Swapping side chains on a minibinder for an actinomycete acetyltransferase

The target is an acetyltransferase from Actinomycetes, and the sequence shown may be one domain of it.

Target sequence: MTQDDTTWRLMREDVLLGTITVEDTDFPWMYGRFTAEPAFAEVKPWFDAVRETMAAEVYDQRFDAAYAPIARTLTLVSPSGPVADFLLHIDGTTAWFR

Starting binder, 88 residues: NPYYYELGGPGYYIYSEKQFFKELEDKAEEAVYTKDPEEVEKLLEAAENAYEDFEEKVEKYGAESKEAEEAYEEYKKKAKELYDYLNQ

The two are predicted to dock like this:
């Protein structure tokens, strides 16, 4: 299929932060390759902070607090439009979300 | 699942599935007003039983055990059946 059917965009307002090319699914998760734009550097620490809570096995209010800036300020745009809610992780060139 | 370690391993896996299942339960409770409540209740009960079995296997044998893996696959099947019905 075309890249447009599998390409999701991570946005901050109208600024493109990067794209996710979905390569696999395992309900309810989608998995893909993340290609960062330069602007992603500004938000990368948020994704790193979430991963730090996961590494420390902290899955409570501290995980939620680390994820809050992502949820509040970023938009994930599917091939058919923006999604209402998403849980997104990015580590290097790997992304997974539901 | 080939992405298991990228997902953060057993701790995150259990946490994220618990959160997802809670979201699914909430949607099912709302859906009794728009779907057949008997069918919603049947599908939800099946998913709940499978989820509880998965939790039991994780506690008893560990999250990476064969028993937990098998219970997880059954849970995914039941959860997907409910999810698909709710989104028809």
């Amino acid at each position: 299929m075309t890249q447009d059917d599998t390409t999701w965009r991570l946005m901050r307002e109208d600024v493109l932060l990067g794209t996710i090319t979905v390569e696999d699914t395992d309900f309810p998760w989608m998995y893909g390759r993340f290609t960062a734009e330069p602007a992603f550097a500004e938000v990368k620490p948020w994704f790193d902070a979430v991963r730090e809570t996961m590494a420390a096995e902290v899955y409570d209010q501290r995980f939620d607090a680390a994820y809050a800036p992502i949820a509040r300020t970023l938009t994930l745009v599917s091939p058919s439009g923006p999604v209402a809610d998403f849980l997104l992780h990015i580590d290097g060139t790997t992304a997974w979300f539901r | 699942n080939p992405y298991y370690y990228e997902l953060g391993g057993p701790g995150y896996y259990i946490y994220s599935e618990k959160q997802f299942f809670k979201e699914l339960e909430d949607k099912a409770e709302e859906a009794v007003y728009t779907k057949d409540p008997e069918e919603v209740e049947k599908l939800l009960e099946a998913a709940e039983n499978a989820y509880e079995d998965f939790e039991e296997k994780v506690e008893k044998y560990g999250a990476e055990s064969k028993e937990a893996e098998e219970a997880y696959e059954e849970y995914k099947k039941k959860a997907k059946e409910l999810y698909d019905y709710l989104n028809q």

Every structure and every outcome below comes from computation; none of these binders has been made or tested in a laboratory.

1. Q: The starting design is the current lead. Its Y72 lies in helix 3, the last helix. What does Y72→R do?

A: The substitution is predicted to be beneficial, and the variant becomes the current lead. Y72 only grazes the target's F27, whereas R72 forms a salt bridge with the target's D26. A positive side chain facing an acidic residue is a likely reason for the gain. Elsewhere, the binder's Y15 gains a hydrogen bond to the backbone of the target's Y59 but loses its packing on F63, and L7 no longer packs on W29.

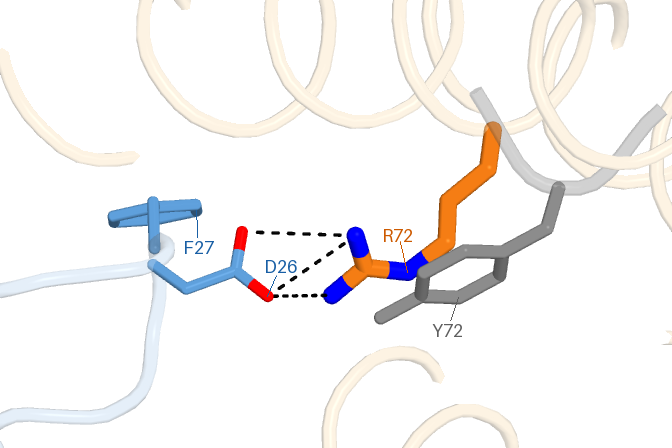
Y72→R beside the target's D26 and F27, with the old side chain in gray, the new one in orange and the target's residues in blue. Only one of the repeated predictions is pictured each time, with dashes for its possible hydrogen bonds; only those that persist from model to model count as bonds in the text.

2. Q: Two neighbors at the start of helix 1 change together: Y15→V and S16→Q. How does the pair fare?

A: Together they are predicted to be beneficial, and the lead passes to this variant. Y15 gives up its hydrogen bond to the backbone of the target's Y59, but V15 still packs on Y59 and also on E57. S16 loses its hydrogen bonds to R98, one of them made by its backbone, while Q16 packs on W29. The binder's Y12 also loses contacts with W29 and Y59. So many losses leave the gain unexplained, and the two substitutions cannot be judged separately.

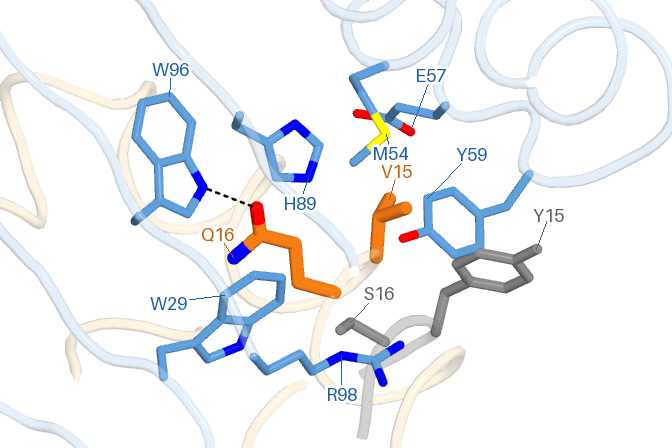
Y15→V and S16→Q, with the target's W29, M54, E57, Y59, H89, W96 and R98.

3. Q: K80 sits in helix 3 and packs on the target's F27. What follows from reversing its charge with K80→E?

A: The change is predicted to be neutral, so the current lead stays in place. E80 packs on F27 just as K80 does. Since F27 carries no charge, the sign at position 80 probably matters little here. Small gains appear elsewhere, with Y3 packing on the target's G32 and E6 hydrogen-bonding to T94, but they bring no clear predicted advantage.

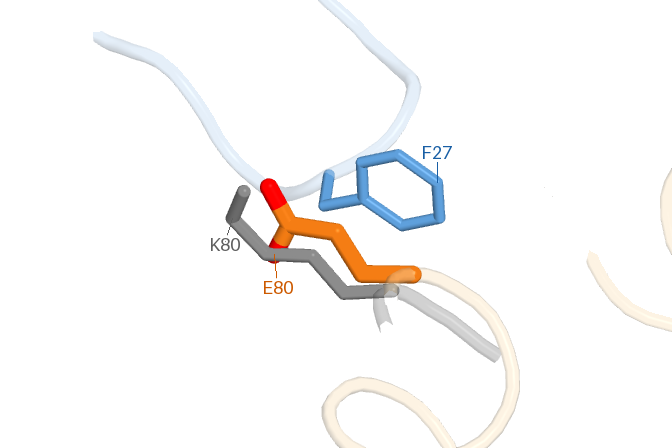
K80→E beside the target's F27.

4. Q: G11→P in the loop before helix 1 is combined with V15→G in the helix itself. What is the result?

A: This pair is predicted to be beneficial and becomes the current lead. G11 is only marginally near the target's E57, and P11 has no lasting contact. V15 packs on E57 and Y59, while G15 merely grazes Y59. Direct contact is therefore lost, not gained, and the contacts do not explain the improvement. Nor can it be assigned to either substitution alone.

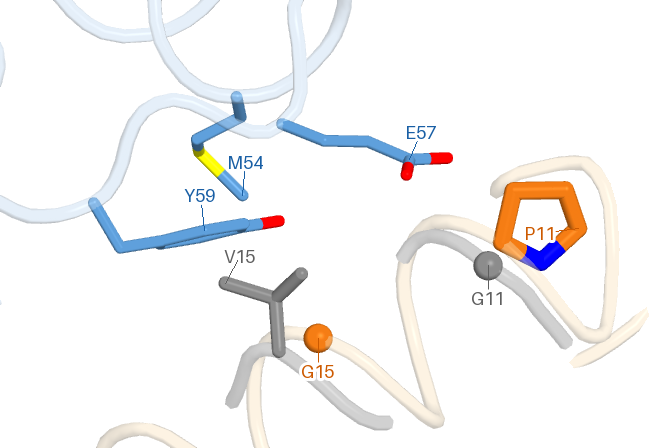
G11→P and V15→G, with the target's M54, E57 and Y59.

5. Q: Q19, in helix 1, packs on the target's Y59 and F63. What happens when it is shortened by Q19→S?

A: Shortening it is predicted to be deleterious, and the current lead is kept. S19 loses the packing on both aromatic residues and comes only marginally near R98. Serine is probably too small to cover the surface that glutamine covers. A new hydrogen bond from the binder's Y12 to W96 does not make up for this in the prediction.

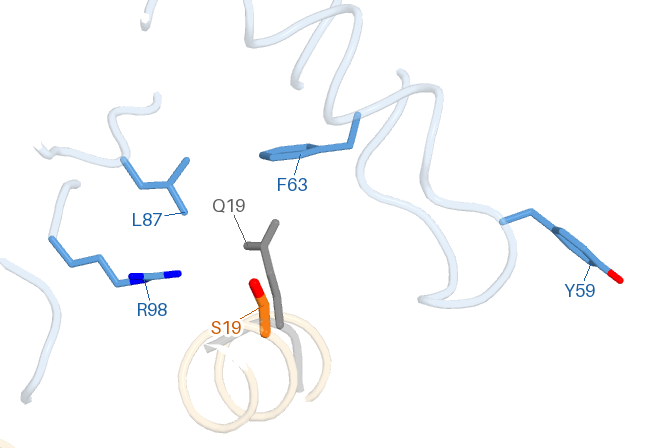
Q19→S, with the target's Y59, F63, L87 and R98.

6. Q: The same glutamine now changes along with its neighbor in helix 1: Q19→E and F20→W. What does the pair do?

A: It is predicted to be deleterious, leaving the lead as it was. E19 has no lasting contact where Q19 packs on Y59 and F63. W20 keeps all the partners of F20, namely F27, P28 and R98. The binder also shifts on the target, and its P10 now packs on Y31, T94 and W96. A charged group may suit the aromatic patch at Y59 and F63 poorly, but the pairing leaves the share of each substitution open.

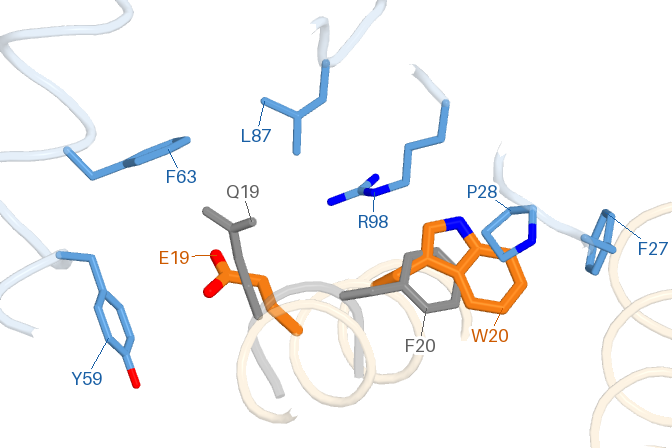
Q19→E and F20→W, with the target's F27, P28, Y59, F63, L87 and R98.

7. Q: In the loop ahead of helix 1, E6→Y is tried together with P11→E. Does the prediction favor them?

A: No, the pair is predicted to be deleterious, and the current lead remains. E6 holds a salt bridge with the target's R33 and a hydrogen bond to T94. Y6 gives up both and instead packs on and hydrogen-bonds to D91, as the binder settles in a different position. Position 11 has no lasting contact before or after. Losing the charge that pairs with R33 may contribute, though the two substitutions are not separated.

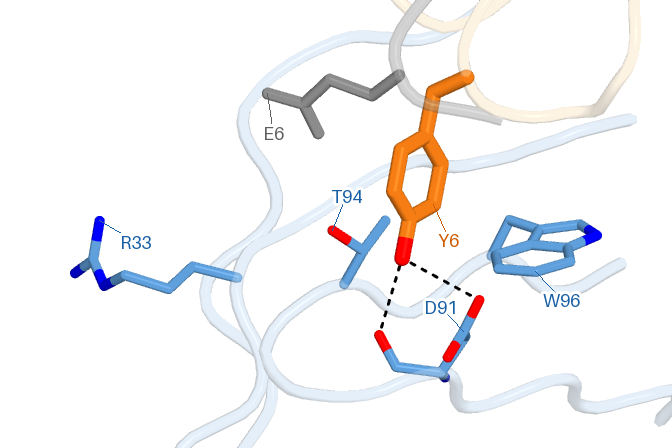
E6→Y, with the target's R33, D91, T94 and W96.

8. Q: Y3→V, near the start of the chain, is joined by A79→F in helix 3. How large is the effect?

A: The two are predicted to be strongly deleterious, and the lead does not change. Y3 hydrogen-bonds to the target's E23 and R33 and packs on D24, Y31, G32, R33 and T94; V3 keeps only the packing on Y31. Valine is smaller and cannot hydrogen-bond through its side chain, which probably accounts for those losses. Position 79 just grazes F27 either way, but a contribution from A79→F cannot be excluded.

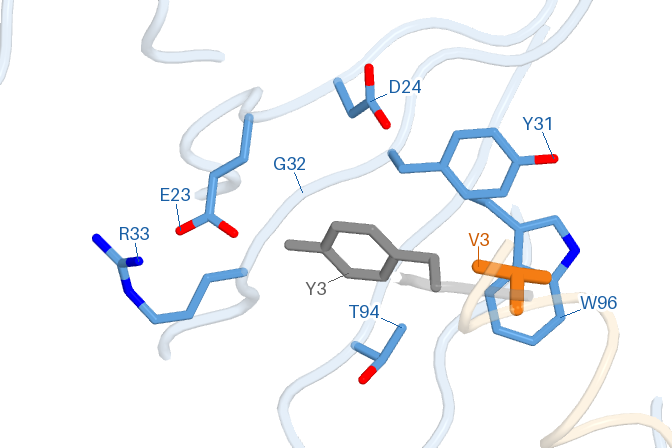
Y3→V, with the target's E23, D24, Y31, G32, R33, T94 and W96.

9. Q: Q16→A in helix 1 comes with Y83→W in helix 3. What is the outcome?

A: A deleterious effect is predicted for the pair, so the current lead carries on. Q16 packs on the target's W29 and M54 and hydrogen-bonds to W96; A16 retains only the W29 contact. W83 packs on F27 as Y83 does. Alanine's small, nonpolar side chain cannot replace what glutamine provides, a plausible cause, although Y83→W may also play a part.

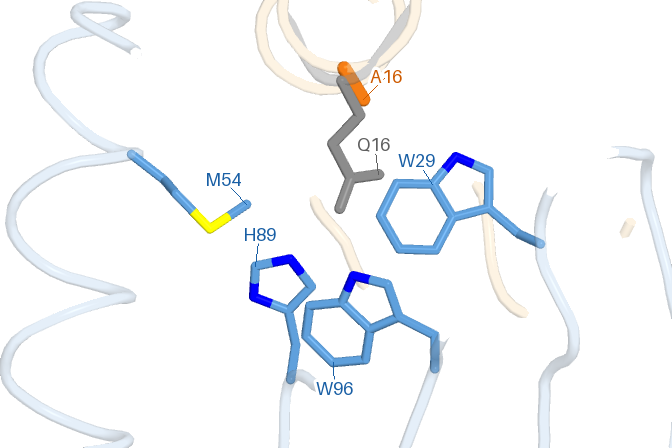
Q16→A, with the target's W29, M54, H89 and W96.

10. Q: Position 16 is next made large and aromatic by Q16→Y, with nothing else altered. Does it help?

A: It is predicted to be deleterious, and the lead holds. Y16 packs on the target's W29, M54 and H89 and hydrogen-bonds to H89, but the hydrogen bond to W96 is gone and the binder shifts its position. The greater bulk of tyrosine may be what disturbs the fit. More packing at one residue does not guarantee a better prediction overall.

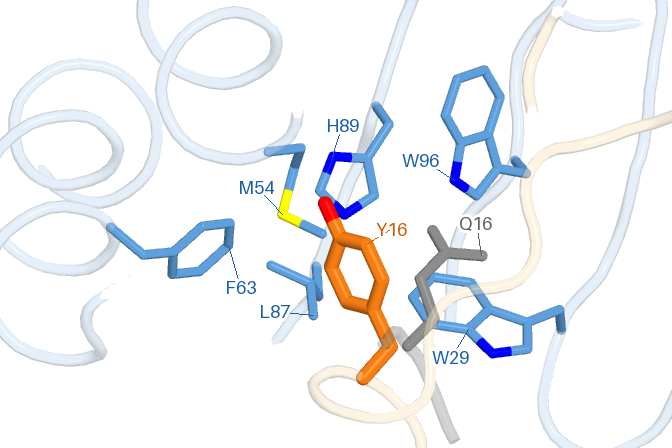
Q16→Y, with the target's W29, M54, F63, L87, H89 and W96.

11. Q: E23 in helix 1 forms a salt bridge with the target's R98. What does E23→G, which removes the side chain, do?

A: The substitution is predicted to be strongly deleterious, and the current lead is unchanged. G23 has no lasting contact with the target, so R98 loses its acidic partner. That loss of charge pairing is the likely reason for the drop.

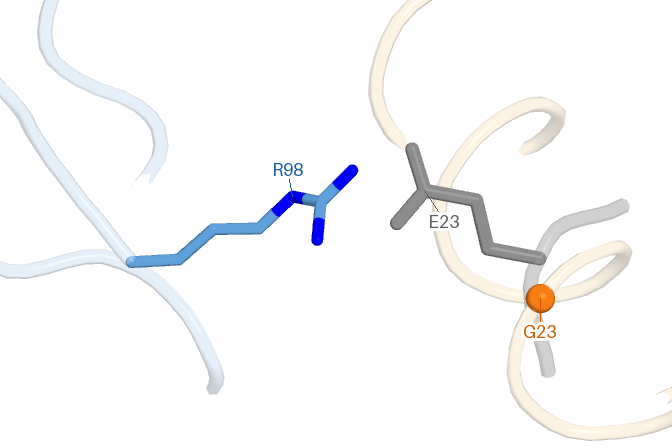
E23→G beside the target's R98.

12. Q: F20→W in helix 1 returns, this time with K80→Q in helix 3. What does this pair do?

A: The prediction is strongly deleterious, and the lead stays put. Both positions keep their partners: W20 packs on the target's F27, P28 and R98, and Q80 packs on F27. The binder's K76 even gains a hydrogen bond to the backbone of F27. One unfavorable change is that the binder's E17 comes close to D26, which is also negative. That repulsion may contribute, but it hardly seems enough to explain so large a drop.

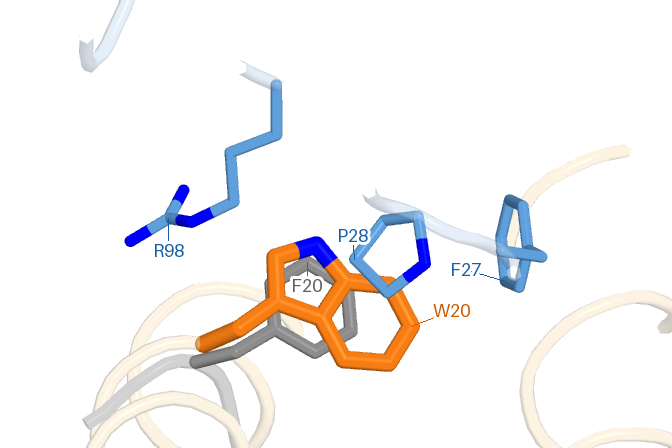
F20→W, with the target's F27, P28 and R98.

13. Q: Position 23 is now given the opposite charge by E23→R. How does the target's R98 respond?

A: E23→R is predicted to be strongly deleterious, and the current lead survives. R23 finds a new salt bridge with the target's D64, yet it also sits close to R98, which has the same positive charge. Repulsion where there was attraction probably outweighs the new partner. Additional contacts, P2 packing on D24 and Y12 hydrogen-bonding to W96, do not rescue the variant.

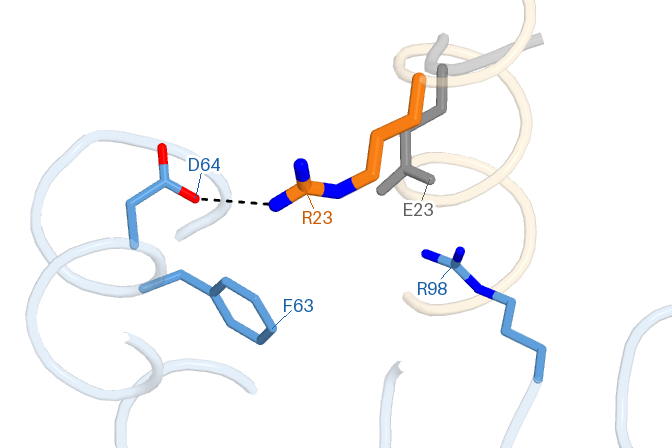
E23→R, with the target's F63, D64 and R98.

14. Q: A milder change at position 23, E23→Q, is paired with K76→R in helix 3. Is polarity without charge enough?

A: Apparently not: the pair is predicted to be strongly deleterious, and the lead is retained. Q23 still hydrogen-bonds to the target's R98, but the salt bridge is lost. R76 keeps the salt bridge with D26 and adds a hydrogen bond to the backbone of F27, while the binder's R72 loses its own bridge to D26. The missing negative charge at position 23 is a reasonable suspect, though K76→R may share the blame.

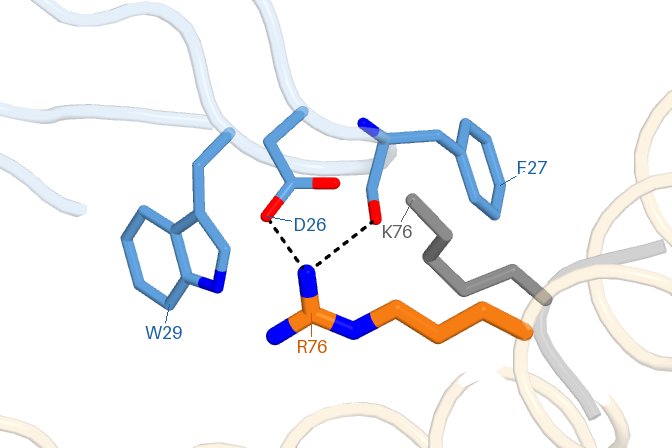
K76→R, with the target's D26, F27 and W29.

15. Q: A79 lies in helix 3 and only grazes the target's F27. What does the tiny change A79→G do?

A: It is predicted to be deleterious, so the current lead stands. G79 grazes F27 just as A79 does, and no other contact changes. The contacts therefore offer no explanation.

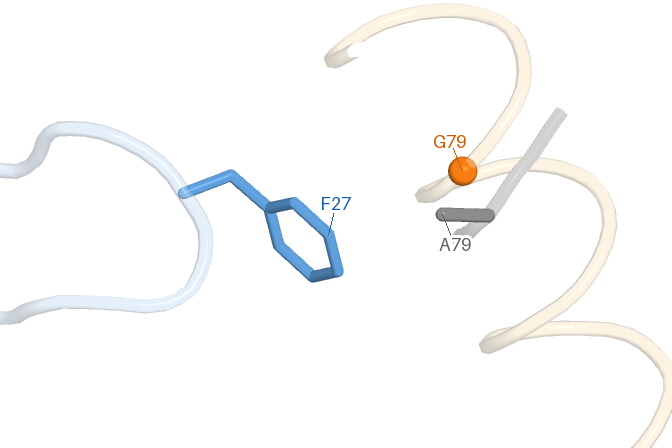
A79→G beside the target's F27.

16. Q: E6, in the loop before helix 1, has a salt bridge with the target's R33 and a hydrogen bond to T94. What if E6→N removes the charge?

A: This substitution is predicted to be beneficial and gives a new current lead. N6 makes no lasting contact, so both interactions disappear. The binder shifts, however, and other loop residues move into contact: P10 packs on the target's Y31, P11 on W96 and Y13 on M54. This new packing may more than repay the lost polar contacts.

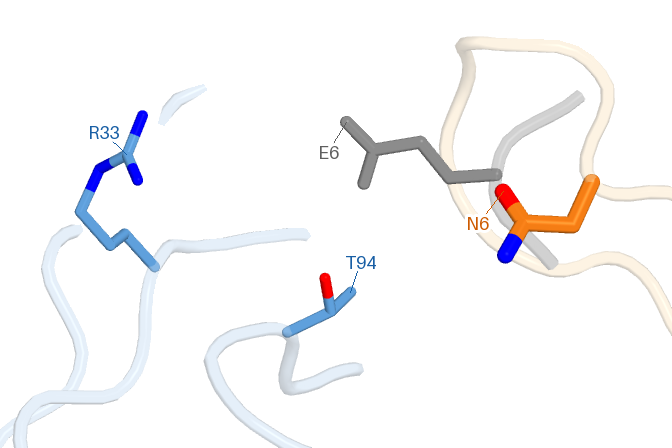
E6→N, with the target's R33 and T94.

17. Q: In this shifted position, Y3 no longer has a lasting contact. What do Y3→R and G15→Y do together?

A: They are predicted to be strongly deleterious, and the lead is not replaced. R3 gains a salt bridge with the target's D26 and packs on D26 and Y31. Y15 packs on Y59 and hydrogen-bonds to its backbone. But the binder moves again, and P10, P11 and Y13 lose their packing on Y31, W96 and M54 respectively. Losing this mostly nonpolar packing may cost more than the new contacts return; which substitution is responsible remains unknown.

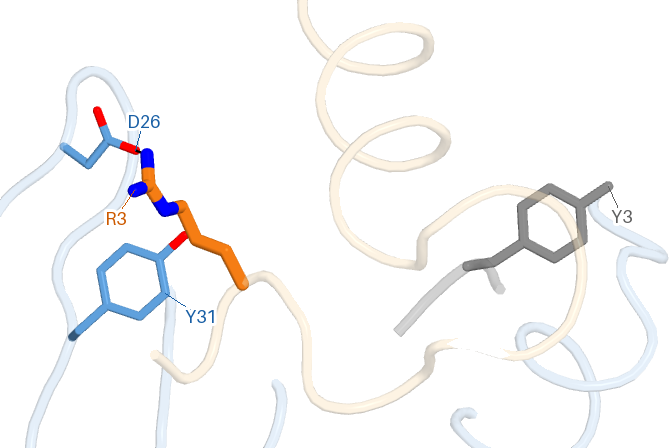
Y3→R, with the target's D26 and Y31 and the old binder laid onto the new pose.

18. Q: P10→K in the loop is combined with G15→D in helix 1. Does adding charge here pay off?

A: The pair is predicted to be deleterious, and the current lead persists. P10 packs on the target's Y31; K10 leaves it to pack on and form a salt bridge with E57. D15 only grazes Y59, as G15 does. With another shift of the binder, Q19 loses its packing on Y59 and F63, although Q16 gains a hydrogen bond to H89. The lost aromatic contacts may outweigh the new charge pair, but the two substitutions are not separated.

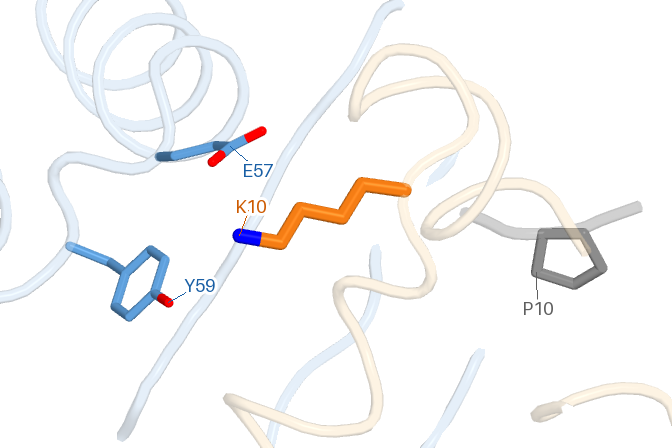
P10→K, with the target's E57 and Y59 and the old binder laid onto the new pose.

19. Q: Y12, in the loop just before helix 1, has no lasting contact in the current lead. What does Y12→F, which removes only a hydroxyl group, do?

A: Even this is predicted to be deleterious, and the lead keeps its place. F12 has no lasting contact either. Nearby, P11 and Y13 lose their packing on the target's W96, while Y4 gains packing on Y31 and Q16 on M54. The lost W96 contacts fit the result, but why a residue without direct contact should affect them is unclear.

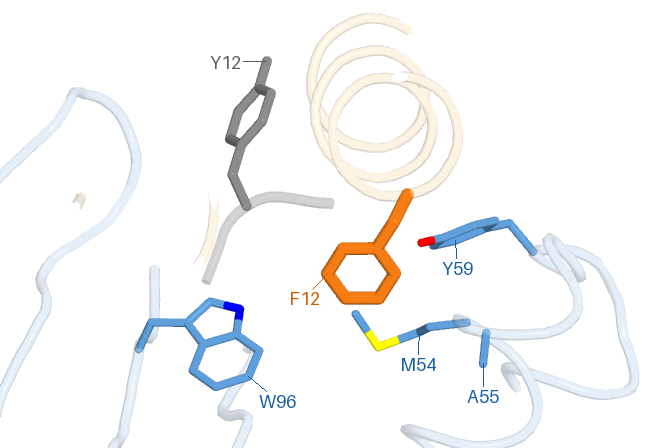
Y12→F, with the target's M54, A55, Y59 and W96 and the old binder laid onto the new pose.

The best design overall is the variant carrying E6→N, first reached in trial 16. Relative to the start it combines E6→N, G11→P, Y15→G, S16→Q and Y72→R, and it is predicted to be strongly beneficial against that start.

Final binder: NPYYYNLGGPPYYIGQEKQFFKELEDKAEEAVYTKDPEEVEKLLEAAENAYEDFEEKVEKYGAESKEAEEAREEYKKKAKELYDYLNQ

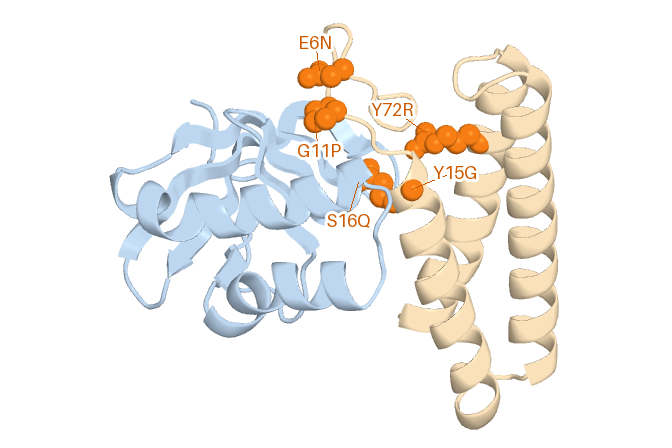
The whole final complex, with the target in pale blue, the binder in pale orange and the side chains that differ from the start as orange spheres.

What this target wants from a binder, as far as the predictions go, begins with charge in the right places. Position 23 favors a glutamate facing the target's R98: glycine and arginine are each strongly deleterious alone, and glutamine is too, though only in a pair. Around the acidic D26, the predictions favor positive side chains at positions 72 and 76. Arginine at 72 is supported on its own; arginine in place of K76 was seen only in an unfavorable pair.

The middle of helix 1 favors side chains of fitting size. Glutamine at 16 packs on W29 and hydrogen-bonds to W96; tyrosine is worse alone, and alanine is worse in a pair. Glutamine at 19 covers Y59 and F63, which serine cannot do. Phenylalanine at 20 packs on F27, P28 and R98, and tryptophan appears only in pairs that do worse. At 15, glycine belongs to the best design, with tyrosine and aspartate both in unfavorable pairs, so a small residue looks safer but is not proven.

The loop before helix 1 favors nonpolar and aromatic packing, with P10 on Y31, P11 on T94 and W96, and Y13 on M54, A55 and W96. Asparagine at 6 accompanies that arrangement, and Y12 is best left alone. In helix 3, K80 and Y83 pack on F27; position 80 tolerates glutamate, and A79 is better not cut back to glycine. Above all, avoid losing the negative charge opposite R98, and be wary of a new contact that shifts the whole binder: several variants gain one and are still predicted to be worse.